The target is a thioesterase domain-containing protein from Rhodobacterales.

Target sequence: MQESDRDPSDRARRIARAFIEAIPHGRALGMSVVDIGEGRAVIEMPYDTRLIGDPETGIIHGGAVSALMDTCGGAAVMAHPSGPVATATLDLRIDYMRGATPGAPILAEALCYHVTRTVAFVRAEARQAGEDGLVAAASGAFTLERAP

Starting minibinder sequence: SEEEAENEPVKLSKKQAEKLLEKFKKIIEKNADKFASEEERQKAMRHLRTLVKKKASVDEMREVLERLGWDEEVVEEIVEEYKKAAEEAAASQ

Predicted starting complex, target first:
Amino acid sequence: MQESDRDPSDRARRIARAFIEAIPHGRALGMSVVDIGEGRAVIEMPYDTRLIGDPETGIIHGGAVSALMDTCGGAAVMAHPSGPVATATLDLRIDYMRGATPGAPILAEALCYHVTRTVAFVRAEARQAGEDGLVAAASGAFTLERAP
Amino acid sequence: SEEEAENEPVKLSKKQAEKLLEKFKKIIEKNADKFASEEERQKAMRHLRTLVKKKASVDEMREVLERLGWDEEVVEEIVEEYKKAAEEAAASQ
Repeated sequence: MQESDRDPSDRARRIARAFIEAIPHGRALGMSVVDIGEGRAVIEMPYDTRLIGDPETGIIHGGAVSALMDTCGGAAVMAHPSGPVATATLDLRIDYMRGATPGAPILAEALCYHVTRTVAFVRAEARQAGEDGLVAAASGAFTLERAP
Repeated sequence: SEEEAENEPVKLSKKQAEKLLEKFKKIIEKNADKFASEEERQKAMRHLRTLVKKKASVDEMREVLERLGWDEEVVEEIVEEYKKAAEEAAASQ
């Protein structure tokens, strides 16, 4: 771990973590970075009863899932080796596959798989530990800012 | 070369950008049946405005709109107008 802390991807990881921690909804929803680097990010959001969208089933509000995936996508962009200094969501399309069951955290994984000078493209999936199948899948585009 | 020019940032004056965005709006309106709703058409215009402001290249405009899943004919109409605007702006420099 110490050797990886000294390479350029470790710097990108630190910048991406700071970006996530500065976003108010990331803190409010308890998001934590599980892994980040090389244009990939894994973020966990704990189950919290305040996030329930359907009180009869305990299923998490879709807005919380979308916030998780958007944050994870931006983090993946910020972790891309091309070294962007800032990003903002241009478009994010989410397909919800199933409701998140109560009691388990939701894990999002995003990959920034293509960048141009001005836009980054991201693919993301959300899953729950111990459950088969996806909670949601997303594809998105994020604007890029680069250092002069 | 033409290929190199289509990979370069498109630099438009404020007036040129406004004129172009009005042409884009007419293209979107003409193709209203190829968008799911008025909300999707408004979002489409916001995306175009963002790409113009970021000085996206002609190549970037095409690729972004294609990856966003826009109708192929609409993409070609938008890209053709963007290419014309880029050529006019470059000629005036």

All structures here are predictions, and every effect on binding is inferred from their computed interface scores rather than measured.

## Design 1: H47I and E72P

In the starting binder, which is the first baseline, H47 on helix 3 lies against target L90 and D91 and hydrogen-bonds to the L90 backbone. E72, on helix 5, has no stable contact. With H47I and E72P, the design is superior by the score and becomes the baseline.

I47 gives up the hydrogen bond but still meets both target residues, and binder K54 gains contact with target T143. A branched hydrocarbon plausibly suits the neighbouring leucine, although P72, still off the interface, could contribute indirectly.

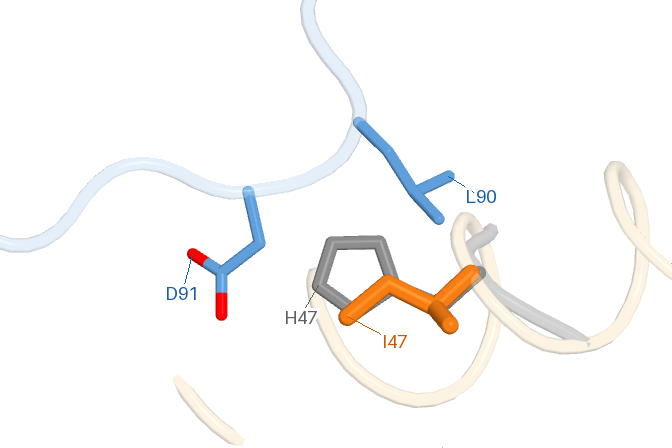
H47I beside target L90 and D91, with the old side chain gray, the new one orange and target residues blue. Only one of the repeated predictions is pictured each time, with dashes for its possible hydrogen bonds; the text follows the consensus of the predictions, so the two can differ.

## Design 2: E63N and R67N

Two helix 4 residues become asparagine: E63, which hydrogen-bonds to target H114, and R67, which rests against H114 and F121. By the score, the result is far inferior to the baseline.

N67 retains F121 and N63 only grazes it, so neither engages H114. The shorter side chains probably cannot span the gap to the histidine.

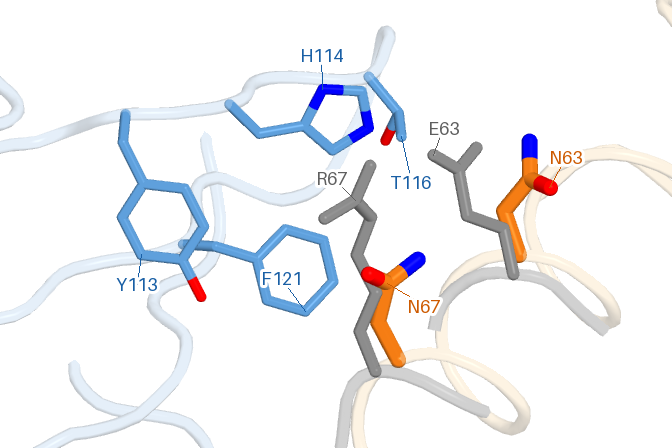
R67N and E63N with target Y113, H114, T116 and F121.

## Design 3: E60Y and L68F

Binder E60, on helix 4, hydrogen-bonds to target T116 and T118 and to the backbone of R117 and T118, while forming a salt bridge with R117. Binder L68 touches target D91. The combination of E60Y and L68F proves far inferior by the score.

The complex cannot be modelled reliably. Tyrosine lacks the carboxylate that suits this loop's hydrogen-bond donors, and phenylalanine may crowd position 68; either could be responsible.

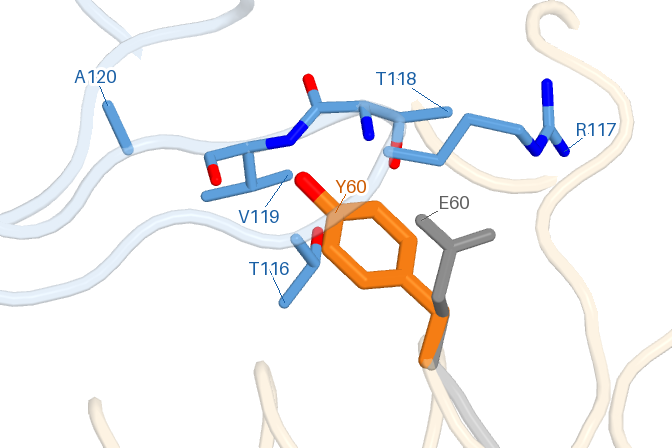
E60Y, overlaid on the baseline pose, with target residues T116 to A120.

## Design 4: P9S and E63D

P9S alters a binder loop residue that leans on target R117, while E63D shortens the acid bonded to target H114. This design is inferior by the score.

S9 hydrogen-bonds to R117, D63 preserves the bond to H114, and binder R67 adds its own bond to that histidine. These contacts do not explain the decline, although losing proline's rigidity might matter.

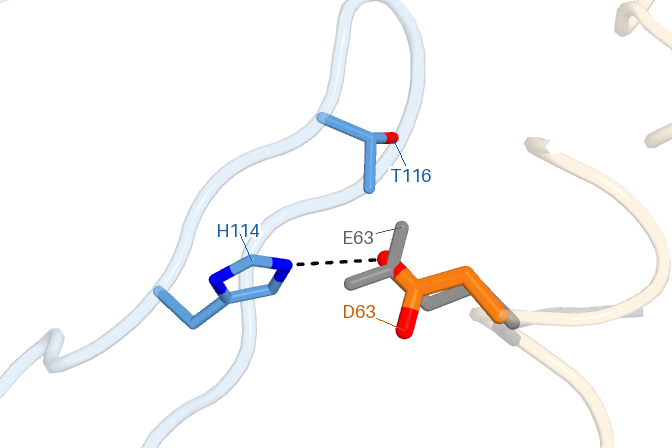
E63D alongside target H114 and T116.

## Design 5: E40D and E63K

E40D shortens a helix 3 residue with no persistent contact in this baseline, and E63K reverses the charge of the binder's partner for target H114. The score ranks the pair as far inferior.

D40 remains unengaged, while K63 loses H114 and merely brushes target F121. Lysine cannot accept a hydrogen bond as glutamate does, making it the likelier cause.

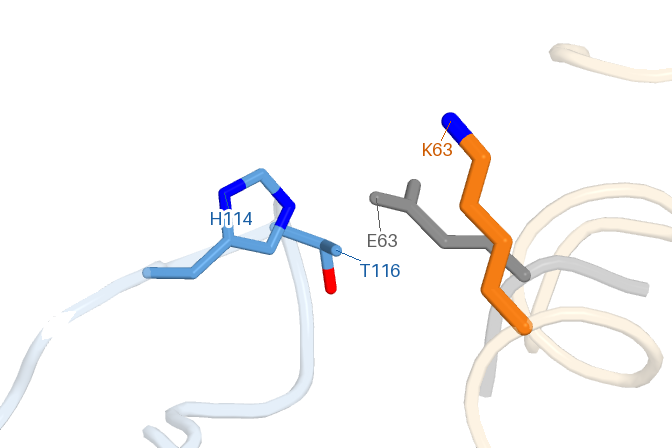
E63K near target H114 and T116.

## Design 6: I47Y and L68H

Binder I47 sits against target L90 and D91, and binder L68 also meets D91. Introducing I47Y and L68H gives a design that is far inferior by the score.

No dependable binding arrangement emerges. Placing polar rings at both positions may disrupt the close fit that the aliphatic side chains make with this target strand.

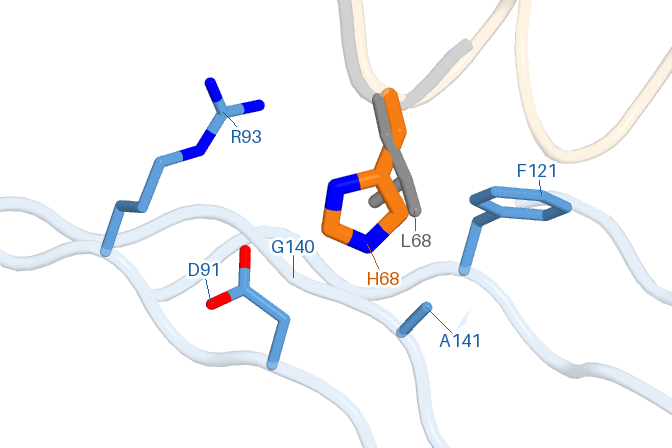
L68H with target D91, R93, F121, G140 and A141.

## Design 7: L51A and L68M

L51A trims a helix 3 leucine that only skims target V119, and L68M replaces the leucine beside target D91. Relative to the baseline, the design is far inferior by the score.

A51 makes no lasting contact. M68 keeps D91, reaches target A141 and hydrogen-bonds through its backbone to target R93, while binder E63 and R67 also gain interactions. However, I47 loses D91, and K54 loses its bond to the target L144 backbone. Removing leucine bulk may unsettle helix 3, though the two mutations' effects cannot be separated.

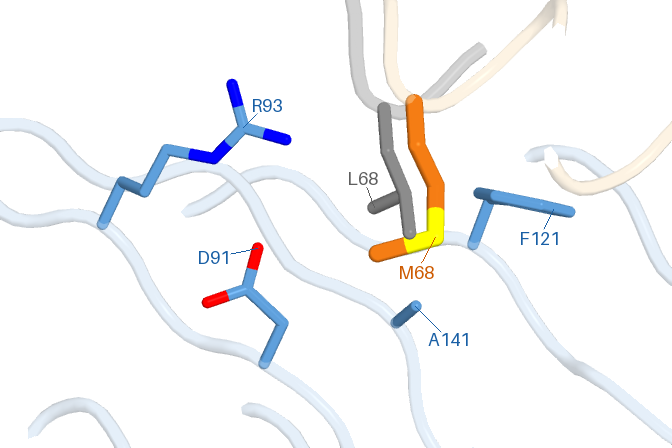
L68M among target D91, R93, F121 and A141.

## Design 8: I47N and W70Y

I47N puts an amide in place of the isoleucine against target L90 and D91, and W70Y changes a binder loop residue without a regular target partner. The outcome is inferior by the score.

N47 still touches L90 and hydrogen-bonds to D91, Y70 lightly contacts D91 and target R93, and binder K54 loses target T143. As in design 1, nonpolar contact at position 47 appears more valuable than a hydrogen bond, although losing the tryptophan may also count.

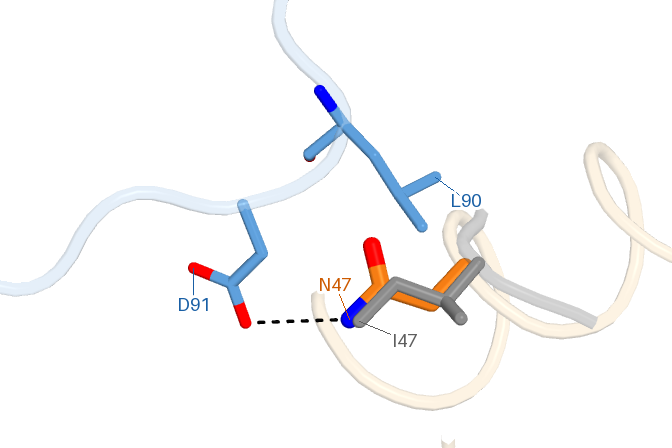
I47N next to target L90 and D91.

## Design 9: E63H and L68Y

Here E63H replaces the acid bonded to target H114, and L68Y replaces the leucine touching target D91. Judged by the score, this variant is far inferior.

Its placement on the target is uncertain. Every design with a ring at position 68 has this problem, which suggests limited room there, but each also carries a second mutation.

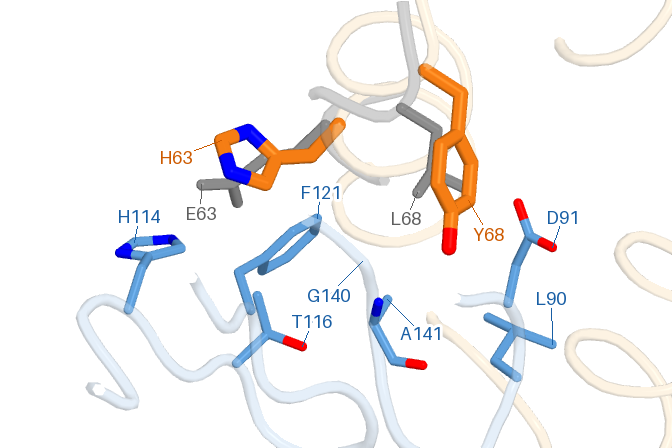
L68Y and E63H with target L90, D91, H114, T116, F121, G140 and A141.

## Design 10: E40D and E60T

E40D again shortens an unengaged residue, now together with E60T at the glutamate that grips the target's T116–T118 loop. The design is far inferior to the baseline by the score.

D40 finds no partner. T60 touches only target V119, and binder K55 loses its backbone hydrogen bond to target R117. Threonine seems to lack the reach and charge needed to hold the loop.

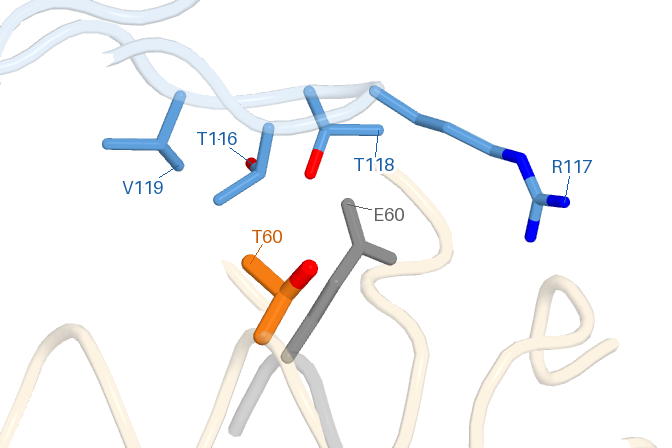
E60T with target T116, R117, T118 and V119.

## Design 11: I47H and K54F

I47H restores the original histidine beside target L90 and D91. K54F replaces a helix 3 lysine that contacts target T118 and T143 and hydrogen-bonds to the L144 backbone. Together they are far inferior by the score.

The prediction settles on no trustworthy pose. Since the starting binder docks with H47, suspicion falls mainly on phenylalanine, whose side chain cannot donate a hydrogen bond.

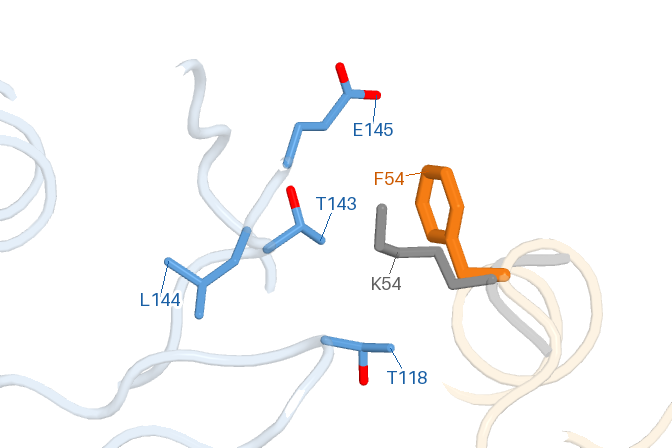
K54F, overlaid on the baseline pose, with target T118, T143, L144 and E145.

## Design 12: E39Q and K43R

On helix 3, E39Q neutralizes a residue with no stable target contact, while K43R changes the lysine that forms a salt bridge with target D91. This design is superior by the score and becomes the baseline, retaining I47 and P72.

Q39 stays off the interface. R43 keeps the salt bridge, hydrogen-bonds to the target L92 backbone and lies against target R93 despite their like charges; binder K54 loses target T143. The broad guanidinium group can serve several partners at once and probably explains the gain, though E39Q is not tested separately.

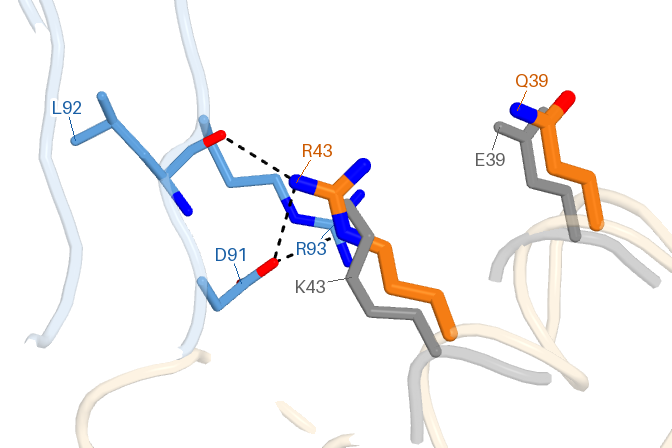
K43R and E39Q with target D91, L92 and R93.

## Design 13: I47V and K54W

I47V shrinks the side chain against target L90 and D91. K54W replaces a lysine that, in the new baseline, touches target T118, bonds to the L144 backbone and forms a salt bridge with E145. By the score, the design is far inferior.

V47 keeps only D91. W54 retains the backbone bond and lies against T118, T143 and E145, but cannot form the salt bridge. Its broad contact apparently fails to offset the loss of that charge pair, of the L90 contact, or of both.

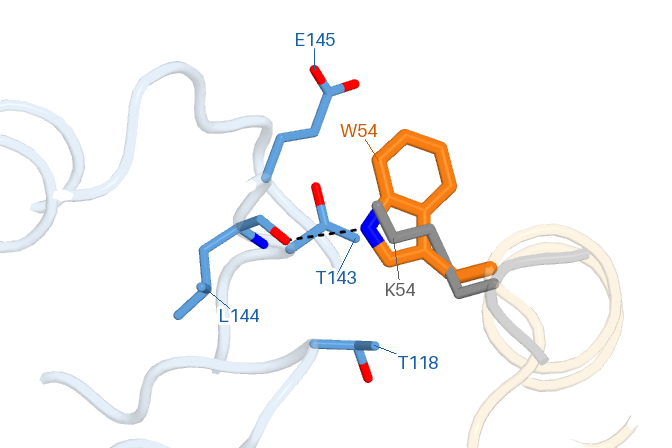
K54W against target T118, T143, L144 and E145.

## Design 14: P9A and E60S

P9A removes the proline resting on target R117, and E60S shortens the glutamate bound to the same target loop. The resulting binder is far inferior by the score.

A9 disengages, and S60 hydrogen-bonds only to target T118. Binder K54 shifts from T118 and L144 to T143, and L68 loses target G140, while E63 and R67 gain contacts. A small hydroxyl evidently replaces little of the carboxylate's network, which may let the interface slip.

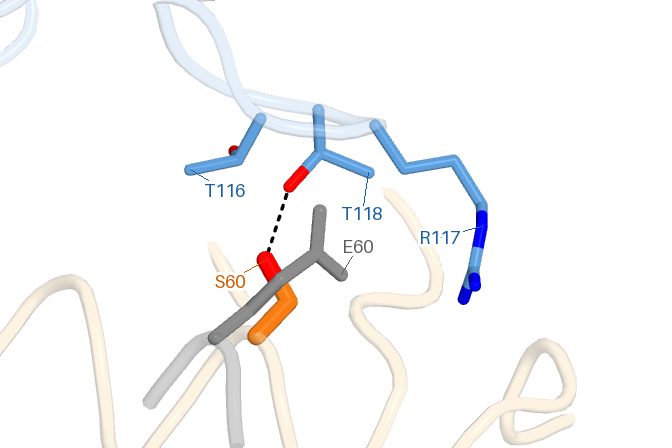
E60S beside target T116, R117 and T118.

## Design 15: E60M and E63D

E60M substitutes a nonpolar chain for the acid holding target T116, R117 and T118, and E63D shortens the acid at target H114. The score marks this pair as far inferior.

No credible complex is predicted. D63 still binds H114 in the model of design 4, so methionine is the stronger suspect: it offers length without glutamate's charge or strong hydrogen bonding.

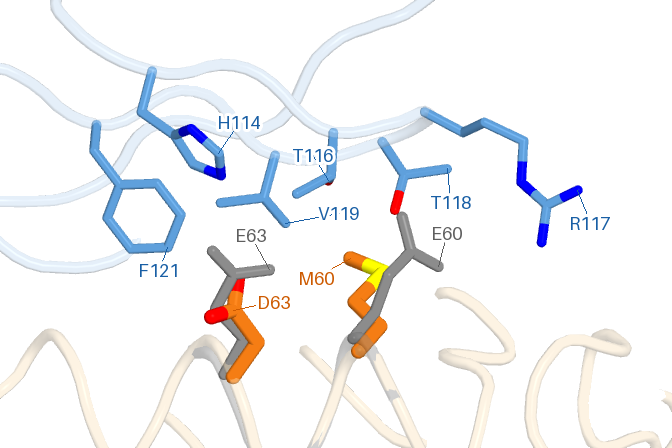
E60M and E63D with target H114, T116, R117, T118, V119 and F121.

## Design 16: E60M and E63R

The same loop-binding glutamate undergoes E60M, while E63R places a positive charge at the position bonded to target H114. This design too is far inferior by the score.

The binder's position is again unresolved. Removing both acids and adding arginine probably leaves helix 4 poorly matched to the region around target R117.

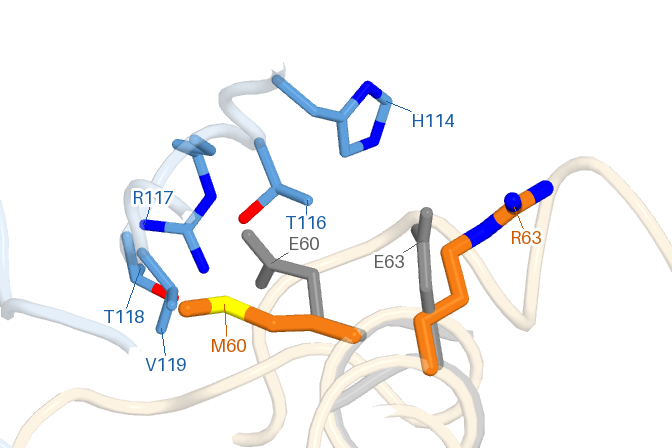
E60M and E63R, overlaid on the baseline pose, with target H114 and T116 to V119.

## Design 17: L51Y and K54E

L51Y enlarges a residue that only grazes target L90 and V119, and K54E reverses the charge of the lysine engaging target T118, L144 and E145. Against the baseline, the variant is far inferior by the score.

The model yields no reliable docking. E54 would be expected to repel E145, and tyrosine may not fit where L51 sits.

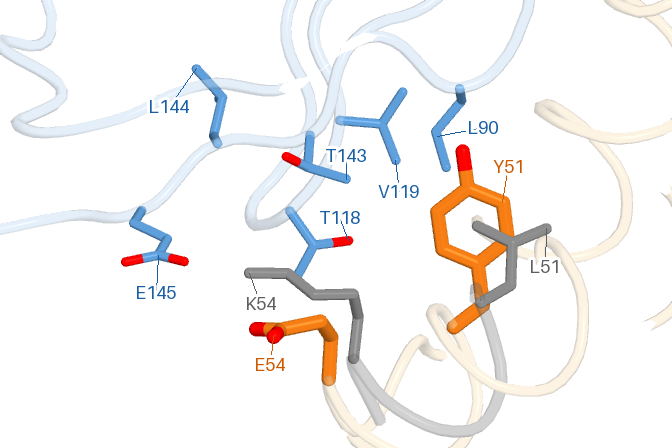
K54E and L51Y with target L90, T118, V119, T143, L144 and E145.

## What the predictions favor

The best binder is design 12, which carries E39Q, K43R, H47I and E72P. It is far superior to the start by the score, and its interface is predicted with confidence.

Final sequence: SEEEAENEPVKLSKKQAEKLLEKFKKIIEKNADKFASEQERQRAMRILRTLVKKKASVDEMREVLERLGWDPEVVEEIVEEYKKAAEEAAASQ

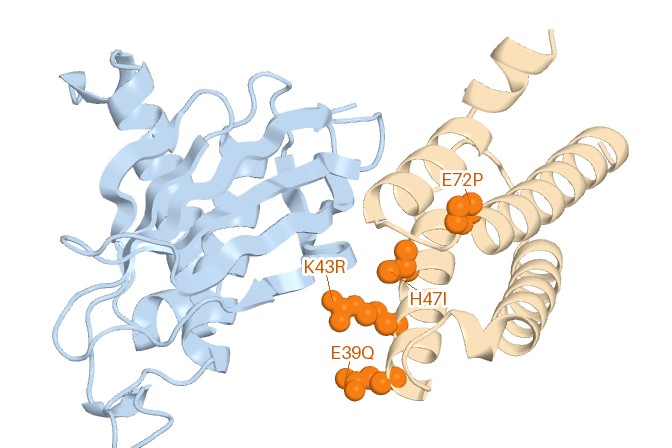
The final complex, with the target pale blue, the binder pale orange and side chains that differ from the start shown as orange spheres.

Because the mutations come in pairs, preferences at single positions remain inferences. On binder helix 3, the predictions favor arginine at 43 for target D91 and the L92 backbone, isoleucine at 47 against L90, and lysine at 54 for the L144 backbone and E145. On helix 4, they favor glutamate at 60 for the T116–T118 loop and at 63 for H114, with V64 and R67 covering target F121. Binder P9 and the K55 backbone add contacts to target R117, T50 meets L90, and E40 pairs with R93 in the final model.

The predictions argue against replacing either helix 4 glutamate, removing the positive charge at 54, or exchanging the leucines at 51 and 68, particularly for rings. They favor a binder that meets the target's nonpolar strand residues with aliphatic side chains, and its charges and exposed backbone with long, complementary charged ones.